# Side-chain swaps in a minibinder for LcrH/SycD

The target is the bacterial type III secretion low calcium response chaperone LcrH/SycD.

Target sequence: MAALDPDDPKDEAKLDTLLQRWADGKATLRDVRGYSDEELYAIAKTAYYFFYQGRVSEARTLFQGLYAVNPTDAYFAKALGVVEMAAGNGQGALAAFDVAAKLTPHDPSVYVGRAEVKLAMGQKPQALEDLRRAAAMQPGDDPVVRKAAAMISALSRR

Starting binder sequence: MKIFEKLSKSKNPTFSDFEDYMEELKKSGSESPIDNIALLGHIFKFIKNAPEQKKLLKKYFRQFR

Here is the predicted structure of the unmutated complex.
């Protein structure tokens, strides 16, 4: 989208229309400003850098913004789940992983991540359900699929 | 990255606090994509009321096009 002129009444009406479509679930904030994938993924790389340095609050702030701008990107939803859990926000982590699971229902890492949150919240039966789903996925030699199977085995001996 | 760092420490901001953050970002002359994305994320984190979200987003996009 080209830059809007705040003193032009037609640009003001355009902004109102775009934001109403966003509020109605018919557009994303990418549609309002035109954020490129290159720009968003560069910020995601910076957010991961902060996360691996232990700067969880900074990483969380950036992934919240990336998700807000493009909530249909499964990577942003999954990353938000990871950083919300690291920040101690289990409920927010579950909500983010729920979105990621809807967007990529065949990605075992989403279900392993959601199971880890559920275990931390004391929801062992619900976590096992997610782990069984991940463990049943193909290819069976995927390290994440194997991790899910190992987690089930460990939890069964408790 | 100045505003981004302040936002990362902010807790329980009010609507007025977001207006102040937007003014501070404007005065700094920051065109940093990081500061802008962080501000948007902060709005969605703390403002759950859809009409209030729309008001803040309209103000944001009028200022930071």
């Amino acid at each position: 989208m080209a830059a809007l002129d705040p003193d032009d009444p037609k640009d003001e009406a355009k902004l109102d229309t775009l934001l109403q479509r966003w509020a109605d679930g018919k557009a994303t904030l990418r549609d309002v400003r035109g954020y490129s994938d290159e720009e968003l993924y560069a910020i995601a790389k910076t957010a991961y850098y902060f996360f691996y340095q232990g700067r969880v609050s900074e990483a969380r702030t950036l992934f919240q913004g990336l998700y807000a701008v493009n909530p249909t990107d499964a990577y942003f939803a999954k990353a938000l789940g990871v950083v919300e859990m690291a920040a101690g926000n289990g409920q927010g982590a579950l909500a983010a992983f729920d979105v990621a699971a809807k967007l990529t229902p065949h990605d075992p890492s989403v279900y392993v991540g959601r199971a880890e949150v559920k275990l931390a919240m004391g929801q062992k039966p619900q976590a096992l359900e997610d782990l069984r789903r991940a463990a049943a996925m193909q290819p069976g030699d995927d390290p994440v699929v194997r991790k899910a199977a190992a987690m089930i085995s460990a939890l069964s001996r408790r | 990255m100045k505003i981004f760092e302040k936002l990362s420490k902010s807790k329980n901001p009010t609507f007025s606090d977001f207006e102040d953050y937007m003014e501070e970002l404007k005065k700094s002359g920051s065109e940093s994509p990081i500061d802008n994305i962080a501000l948007l994320g902060h709005i969605f984190k703390f403002i759950k009321n859809a009409p209030e979200q729309k008001k803040l987003l309209k103000k944001y996009f009028r200022q930071f096009r």

Every structure and effect described here is a computed prediction, with no binding measurement behind it.

## F4L

Binder F4, in helix 1, rests against target F50, E58 and L62. With F4L, affinity will probably increase, and the mutant becomes the incumbent. Leucine keeps these contacts and adds target T61, while binder E5 gains a salt bridge to target R55. The smaller, still nonpolar side chain may let the helix settle more comfortably.

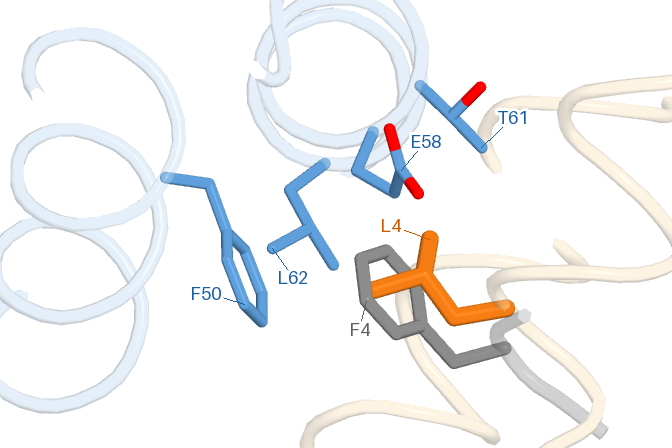
F4L beside target F50, E58, T61 and L62, with the old side chain in gray, the new one in orange and target residues in blue. Here and below, any dashes link polar atoms that lie close in one sampled model; the text counts only contacts that most of the models share.

## F61L

Binder F61, in helix 4, lies among target L15, L29, V32, R33 and Y35. Computed against the incumbent, F61L is negative for binding. Leucine keeps only V32 of that group and meets target L4 and P6 instead, and binder E5 loses its salt bridge. In this background, the ring seems to fill the largely nonpolar patch better.

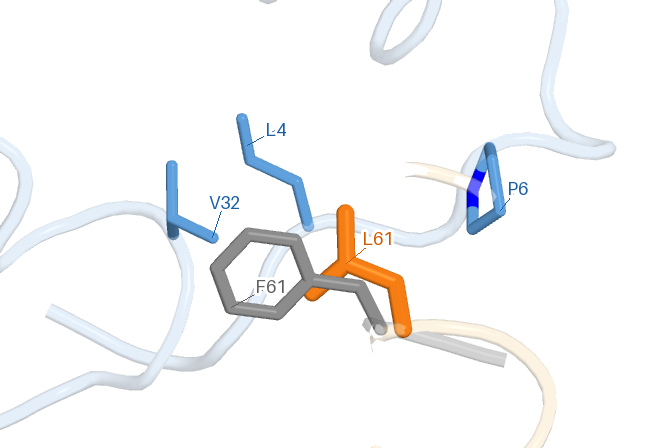
F61L with target L4, P6 and V32, the old binder laid onto the new pose.

## F44L

Binder F44, in helix 3, touches target W22, L29 and A68. For F44L, predicted affinity holds about steady, and the incumbent stays. Leucine reaches the same residues, which suggests that an aromatic ring is unnecessary here.

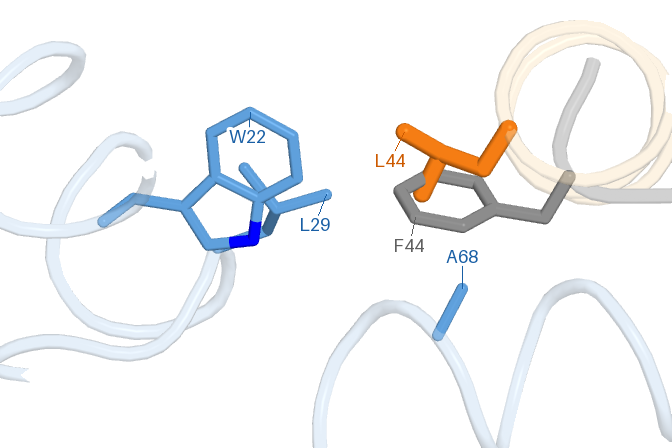
F44L beside target W22, L29 and A68.

## L40F, K45V and F61G

In binder helix 3, L40 grazes target L29, Y35, G65 and V69, and K45 touches target Q64 near the like-charged R60. Binder F61 occupies its patch around target V32. The predicted verdict on L40F, K45V and F61G together is strongly destabilizing for binding.

F40 contacts target L29, R33 and V69, V45 only brushes target Q64, and G61 is left with a backbone hydrogen bond to target R33. Glycine removes the ring and tends to weaken helices, a plausible cause that this mutant does not isolate.

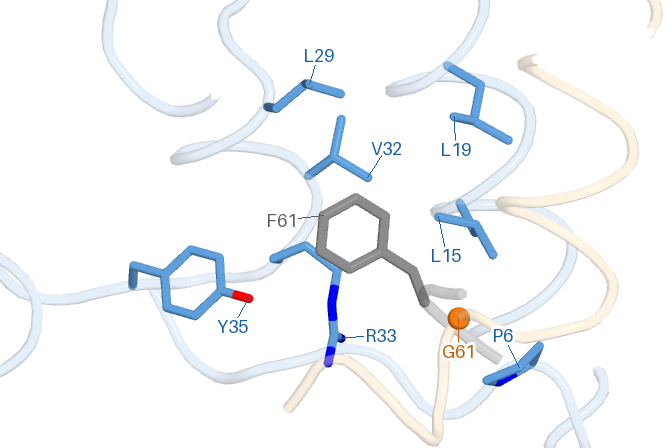
F61G amid target P6, L15, L19, L29, V32, R33 and Y35.

## P33M, I34V and K54V

In binder helix 3, P33 touches target I43, and I34 touches target I43, T46 and L62. Binder K54, in helix 4, lies against target L19 and hydrogen-bonds to Q20. Built from the incumbent, the P33M, I34V and K54V mutant is the weaker binder in the model.

M33 adds target Y35, but V34 retains only target L62, and V54 exchanges the hydrogen bond for contact with target W22. Either loss could outweigh the gains.

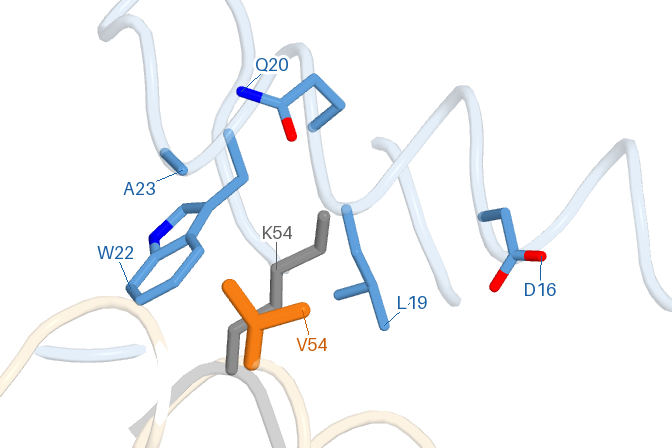
K54V near target D16, L19, Q20, W22 and A23.

## S8T, G41Q and K58Y

Binder S8, in helix 1, meets target S57 and E58, with a backbone hydrogen bond to S57. Binder G41, in helix 3, skims target T61, Q64 and G65, while K58, in helix 4, touches target L19 and forms salt bridges with E12 and D16. The S8T, G41Q and K58Y mutant is predicted to bind far less strongly than the incumbent.

It cannot be placed reliably on the target, so its contacts are unknown. Tyrosine cannot replace the salt bridges, and glutamine may crowd a space that suits glycine.

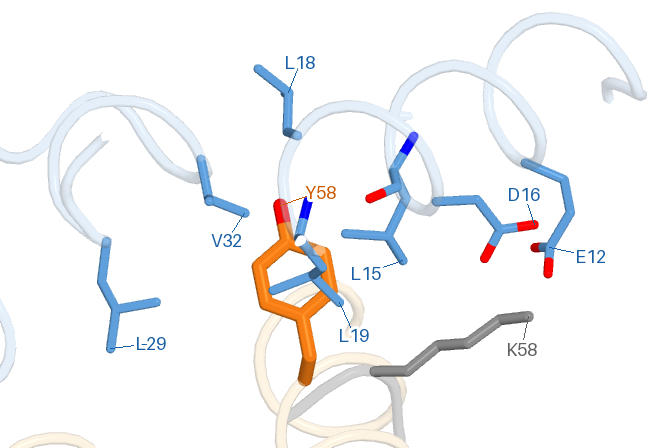
K58Y laid onto the earlier pose, with target E12, L15, D16, L18, L19, L29 and V32.

## L57E

Binder L57, in helix 4, sits against target W22 and L29. With L57E, affinity will probably fall sharply. The pose shifts, glutamate keeps only target W22, and binder F44 and K45 lose target A68 and Q64, respectively. A carboxylate is likely costly to bury against this nonpolar surface.

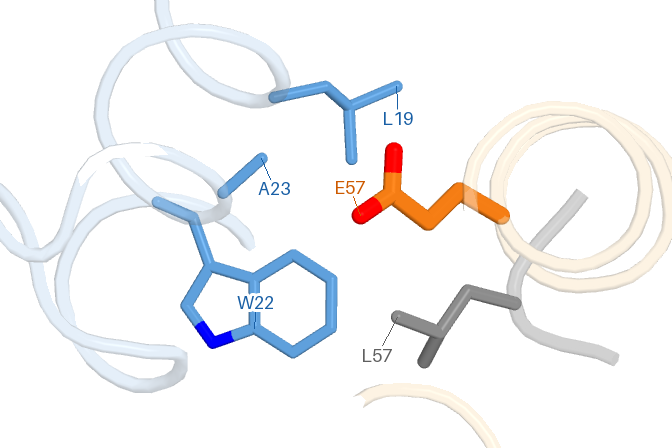
L57E with target L19, W22 and A23, the old binder laid onto the new pose.

## R62E

Binder R62, in helix 4, forms a salt bridge with target E12. Set against the incumbent, R62E computes as negative for binding. Glutamate now places a like charge beside target E12, so repulsion probably replaces attraction.

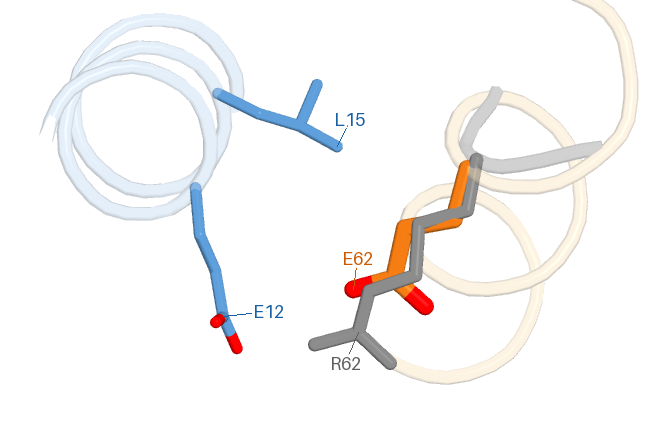
R62E beside target E12 and L15.

## K58N

Binder K58 pairs with target E12 and D16 and leans on L19. For K58N, predicted affinity declines. Asparagine hydrogen-bonds to target D16 and still touches L19, and binder R62 gains a salt bridge to target D16. These apparently fall short of a lysine serving both acids.

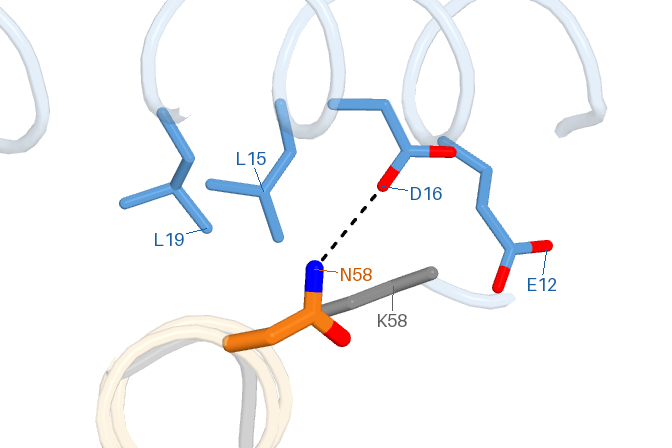
K58N near target E12, L15, D16 and L19.

## L4Q, F44L and R62A

Binder L4 contacts target F50, E58, T61 and L62, binder F44 meets target W22, L29 and A68, and binder R62 pairs with target E12. Together, L4Q, F44L and R62A are judged strongly destabilizing for binding in the model.

Q4 retains only target E58, L44 retains only target W22, and A62 cannot form the salt bridge. Since F44L alone is about neutral, the other swaps are the likelier causes.

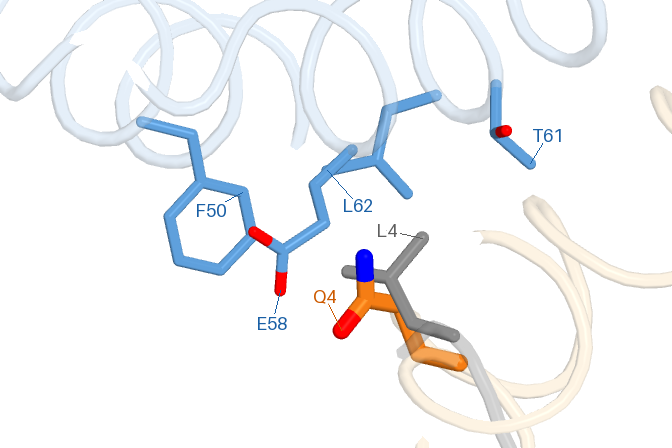
L4Q beside target F50, E58, T61 and L62.

## I34L, K45W and K54S

Binder I34 touches target I43, T46 and L62, binder K45 touches target Q64, and binder K54 meets target L19 and Q20. The mutant combining I34L, K45W and K54S is predicted to be much the weaker binder.

L34 adds target F50, but binder L4 loses that residue and binder E5 loses its salt bridge. Neither W45 nor S54 holds a lasting contact. The losses may add up, although no single swap can be blamed.

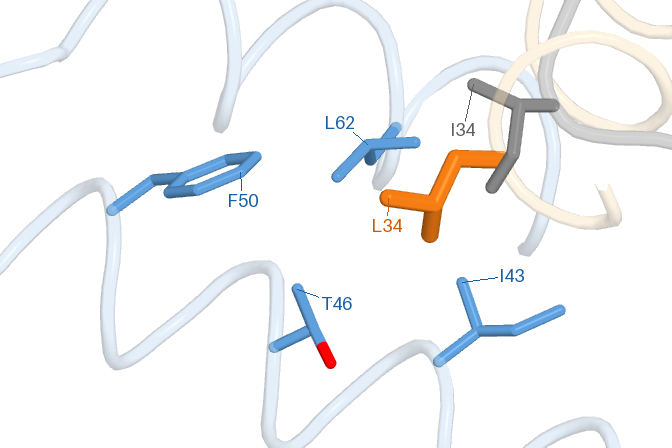
I34L among target I43, T46, F50 and L62.

## K54Y, K58Q and R65I

Binder K54 meets target L19 and Q20, and binder K58 pairs with target E12 and D16. The binder's terminal R65 touches target A3, L4 and P6, with hydrogen bonds involving target L4 and R33. With K54Y, K58Q and R65I, modelled binding is far weaker than the incumbent's.

Y54 still touches target L19 and Q20, Q58 keeps just a hydrogen bond to target D16, and I65 meets target P6 and V32 without hydrogen bonding. Removing so much positive charge near an acidic stretch of the target probably contributes.

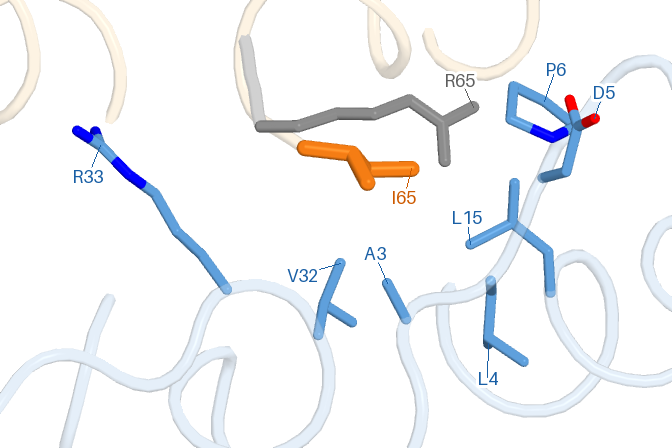
R65I near target A3, L4, D5, P6, L15, V32 and R33.

## F61A

Binder F61 spans target L15, L29, V32, R33 and Y35. With F61A, affinity will probably decrease. Alanine reaches only target P6, and nearby binder L57 loses target W22 and L29. A methyl group seems too small to support this part of the interface.

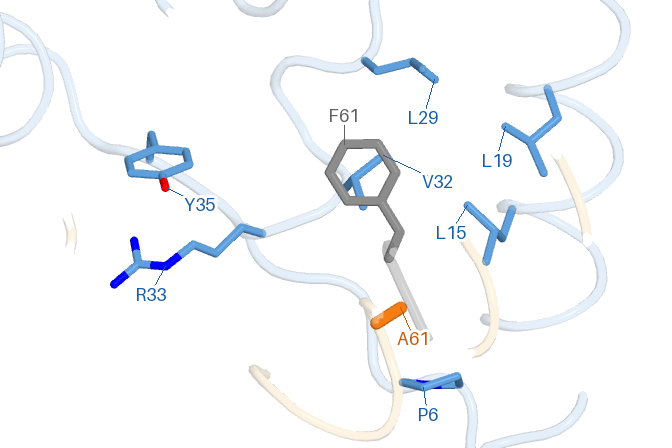
F61A amid target P6, L15, L19, L29, V32, R33 and Y35.

## F64Y

Binder F64, in helix 4, makes only glancing contact with target R33. Computed against the incumbent, F64Y is roughly flat for binding and is not kept. Tyrosine is just as peripheral, and its hydroxyl appears to find no partner.

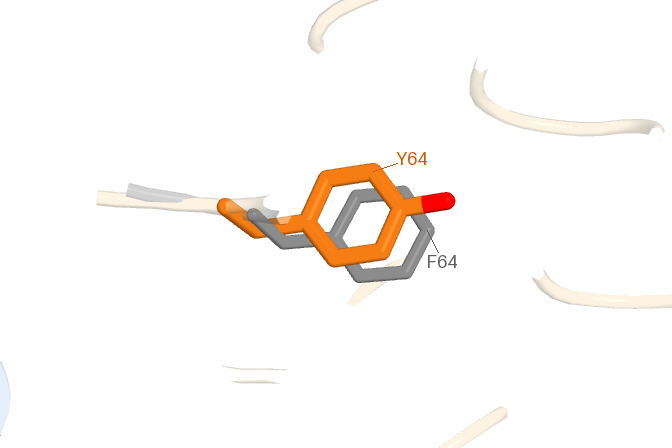
F64Y, with no target residue close enough to be drawn.

## I34E, F61L and Q63V

Binder I34 lies against target I43, T46 and L62, and binder F61 fills the patch around target V32. Binder Q63, in helix 4, has no persistent target contact. For the I34E, F61L and Q63V mutant, predicted affinity improves, and it becomes the incumbent.

E34 hydrogen-bonds to target T46 and still touches L62. L61 meets only target P6, and V63 stays clear of the target. Elsewhere, binder M1 gains target T46, binder I37 gains target V69, and binder N36 hydrogen-bonds to target Y35. These additions may offset F61L, which is unfavorable alone, but the credit cannot be assigned to one swap.

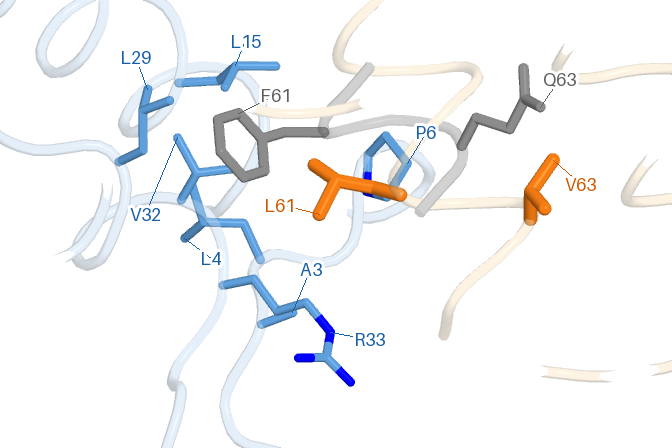
F61L and Q63V, with target A3, L4, P6, L15, L29, V32 and R33.

## E5M, I37E and Y60V

Binder E5, in helix 1, pairs with target R55. Binder I37, in helix 3, nestles among target Y35, I43, G65, L66 and V69, and binder Y60, in helix 4, touches target R33. The computed verdict on E5M, I37E and Y60V is strongly destabilizing for binding.

No trustworthy arrangement of the complex emerges. Putting a charge into I37's mostly nonpolar pocket is a likely cause, though the loss of E5's charge or Y60's ring may also matter.

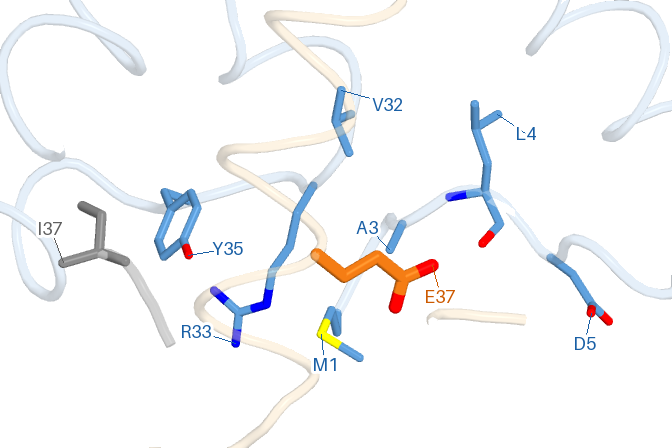
I37E laid onto the earlier pose, with target M1, A3, L4, D5, V32, R33 and Y35.

## F44V

Binder F44 now touches target L19, W22 and L29. Built from the incumbent, F44V is the stronger binder in the model and takes its place. Valine contacts target W22 and A68, while binder Q53 regains target W22 and binder L61 gains target L19 and R33. Leucine was about neutral here in the earlier background, and the still smaller valine may let helix 4 seat more closely.

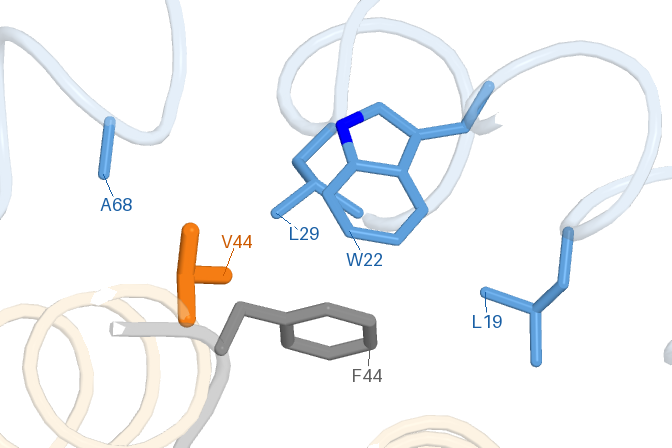
F44V beside target L19, W22, L29 and A68.

## Y60F

Binder Y60 now only brushes target R33 and Y35. Y60F is predicted to bind about as strongly as the incumbent, which is retained. Phenylalanine makes no lasting contact, suggesting that the hydroxyl contributes little in this pose.

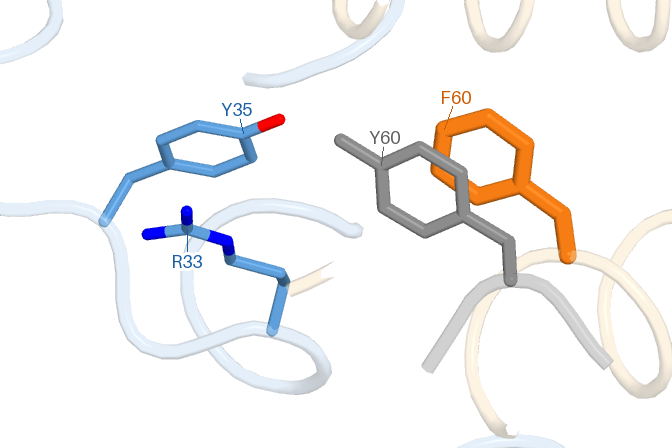
Y60F near target R33 and Y35.

## L4Q

Binder L4 sits against target F50, E58, T61 and L62. With L4Q, affinity will probably decrease. Glutamine hydrogen-bonds to the backbone of target E58 but loses F50 and T61, and binder E5 comes close to the like-charged target E58. The new bond apparently does not repay the lost nonpolar contact.

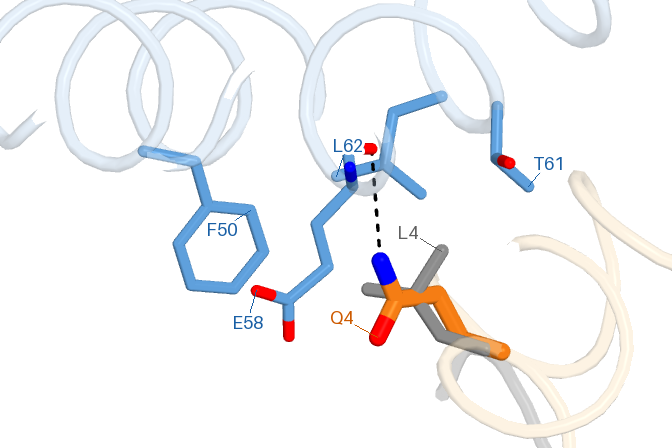
L4Q with target F50, E58, T61 and L62.

## Final design

The best design carries F4L, I34E, F44V, F61L and Q63V. It is predicted to bind far better than the starting binder, and its interface is modelled with confidence.

Final binder sequence: MKILEKLSKSKNPTFSDFEDYMEELKKSGSESPEDNIALLGHIVKFIKNAPEQKKLLKKYLRVFR

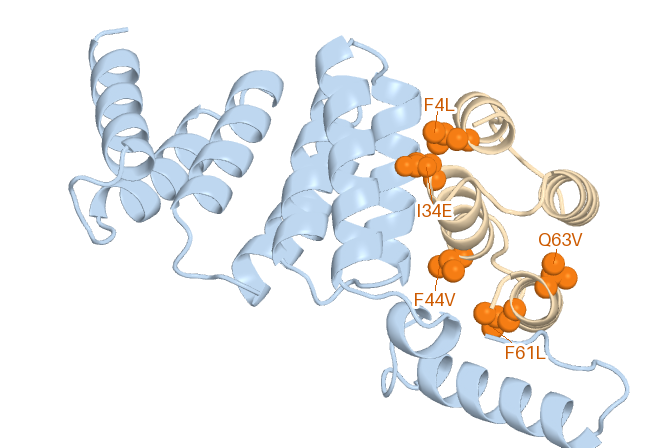
The whole final complex, with the target in pale blue, the binder in pale orange and side chains that differ from the start as orange spheres.

## What the target favors

The predictions favor nonpolar side chains of moderate size at the core: leucine at binder position 4 against target F50 and L62, valine at 44 against target W22 and A68, and leucine at 57 against target L19 and W22. Isoleucine at 37 fills the pocket around target I43, L66 and V69, though it is never changed alone. Position 61 favors a substantial nonpolar group near target L15 and V32, with leucine succeeding only alongside I34E and Q63V.

Around this core, the predictions favor positive charge at binder 58 and 62, facing target E12 and D16. Binder E5 pairs with target R55 and binder E34 hydrogen-bonds to target T46, but neither contribution is isolated. Binder positions 60 and 64 tolerate exchange between phenylalanine and tyrosine.

The predictions argue against glutamine at binder position 4, an acid at 57 or 62 and probably at 37, removing the charge at 58, and shrinking 61 to alanine or, probably, glycine.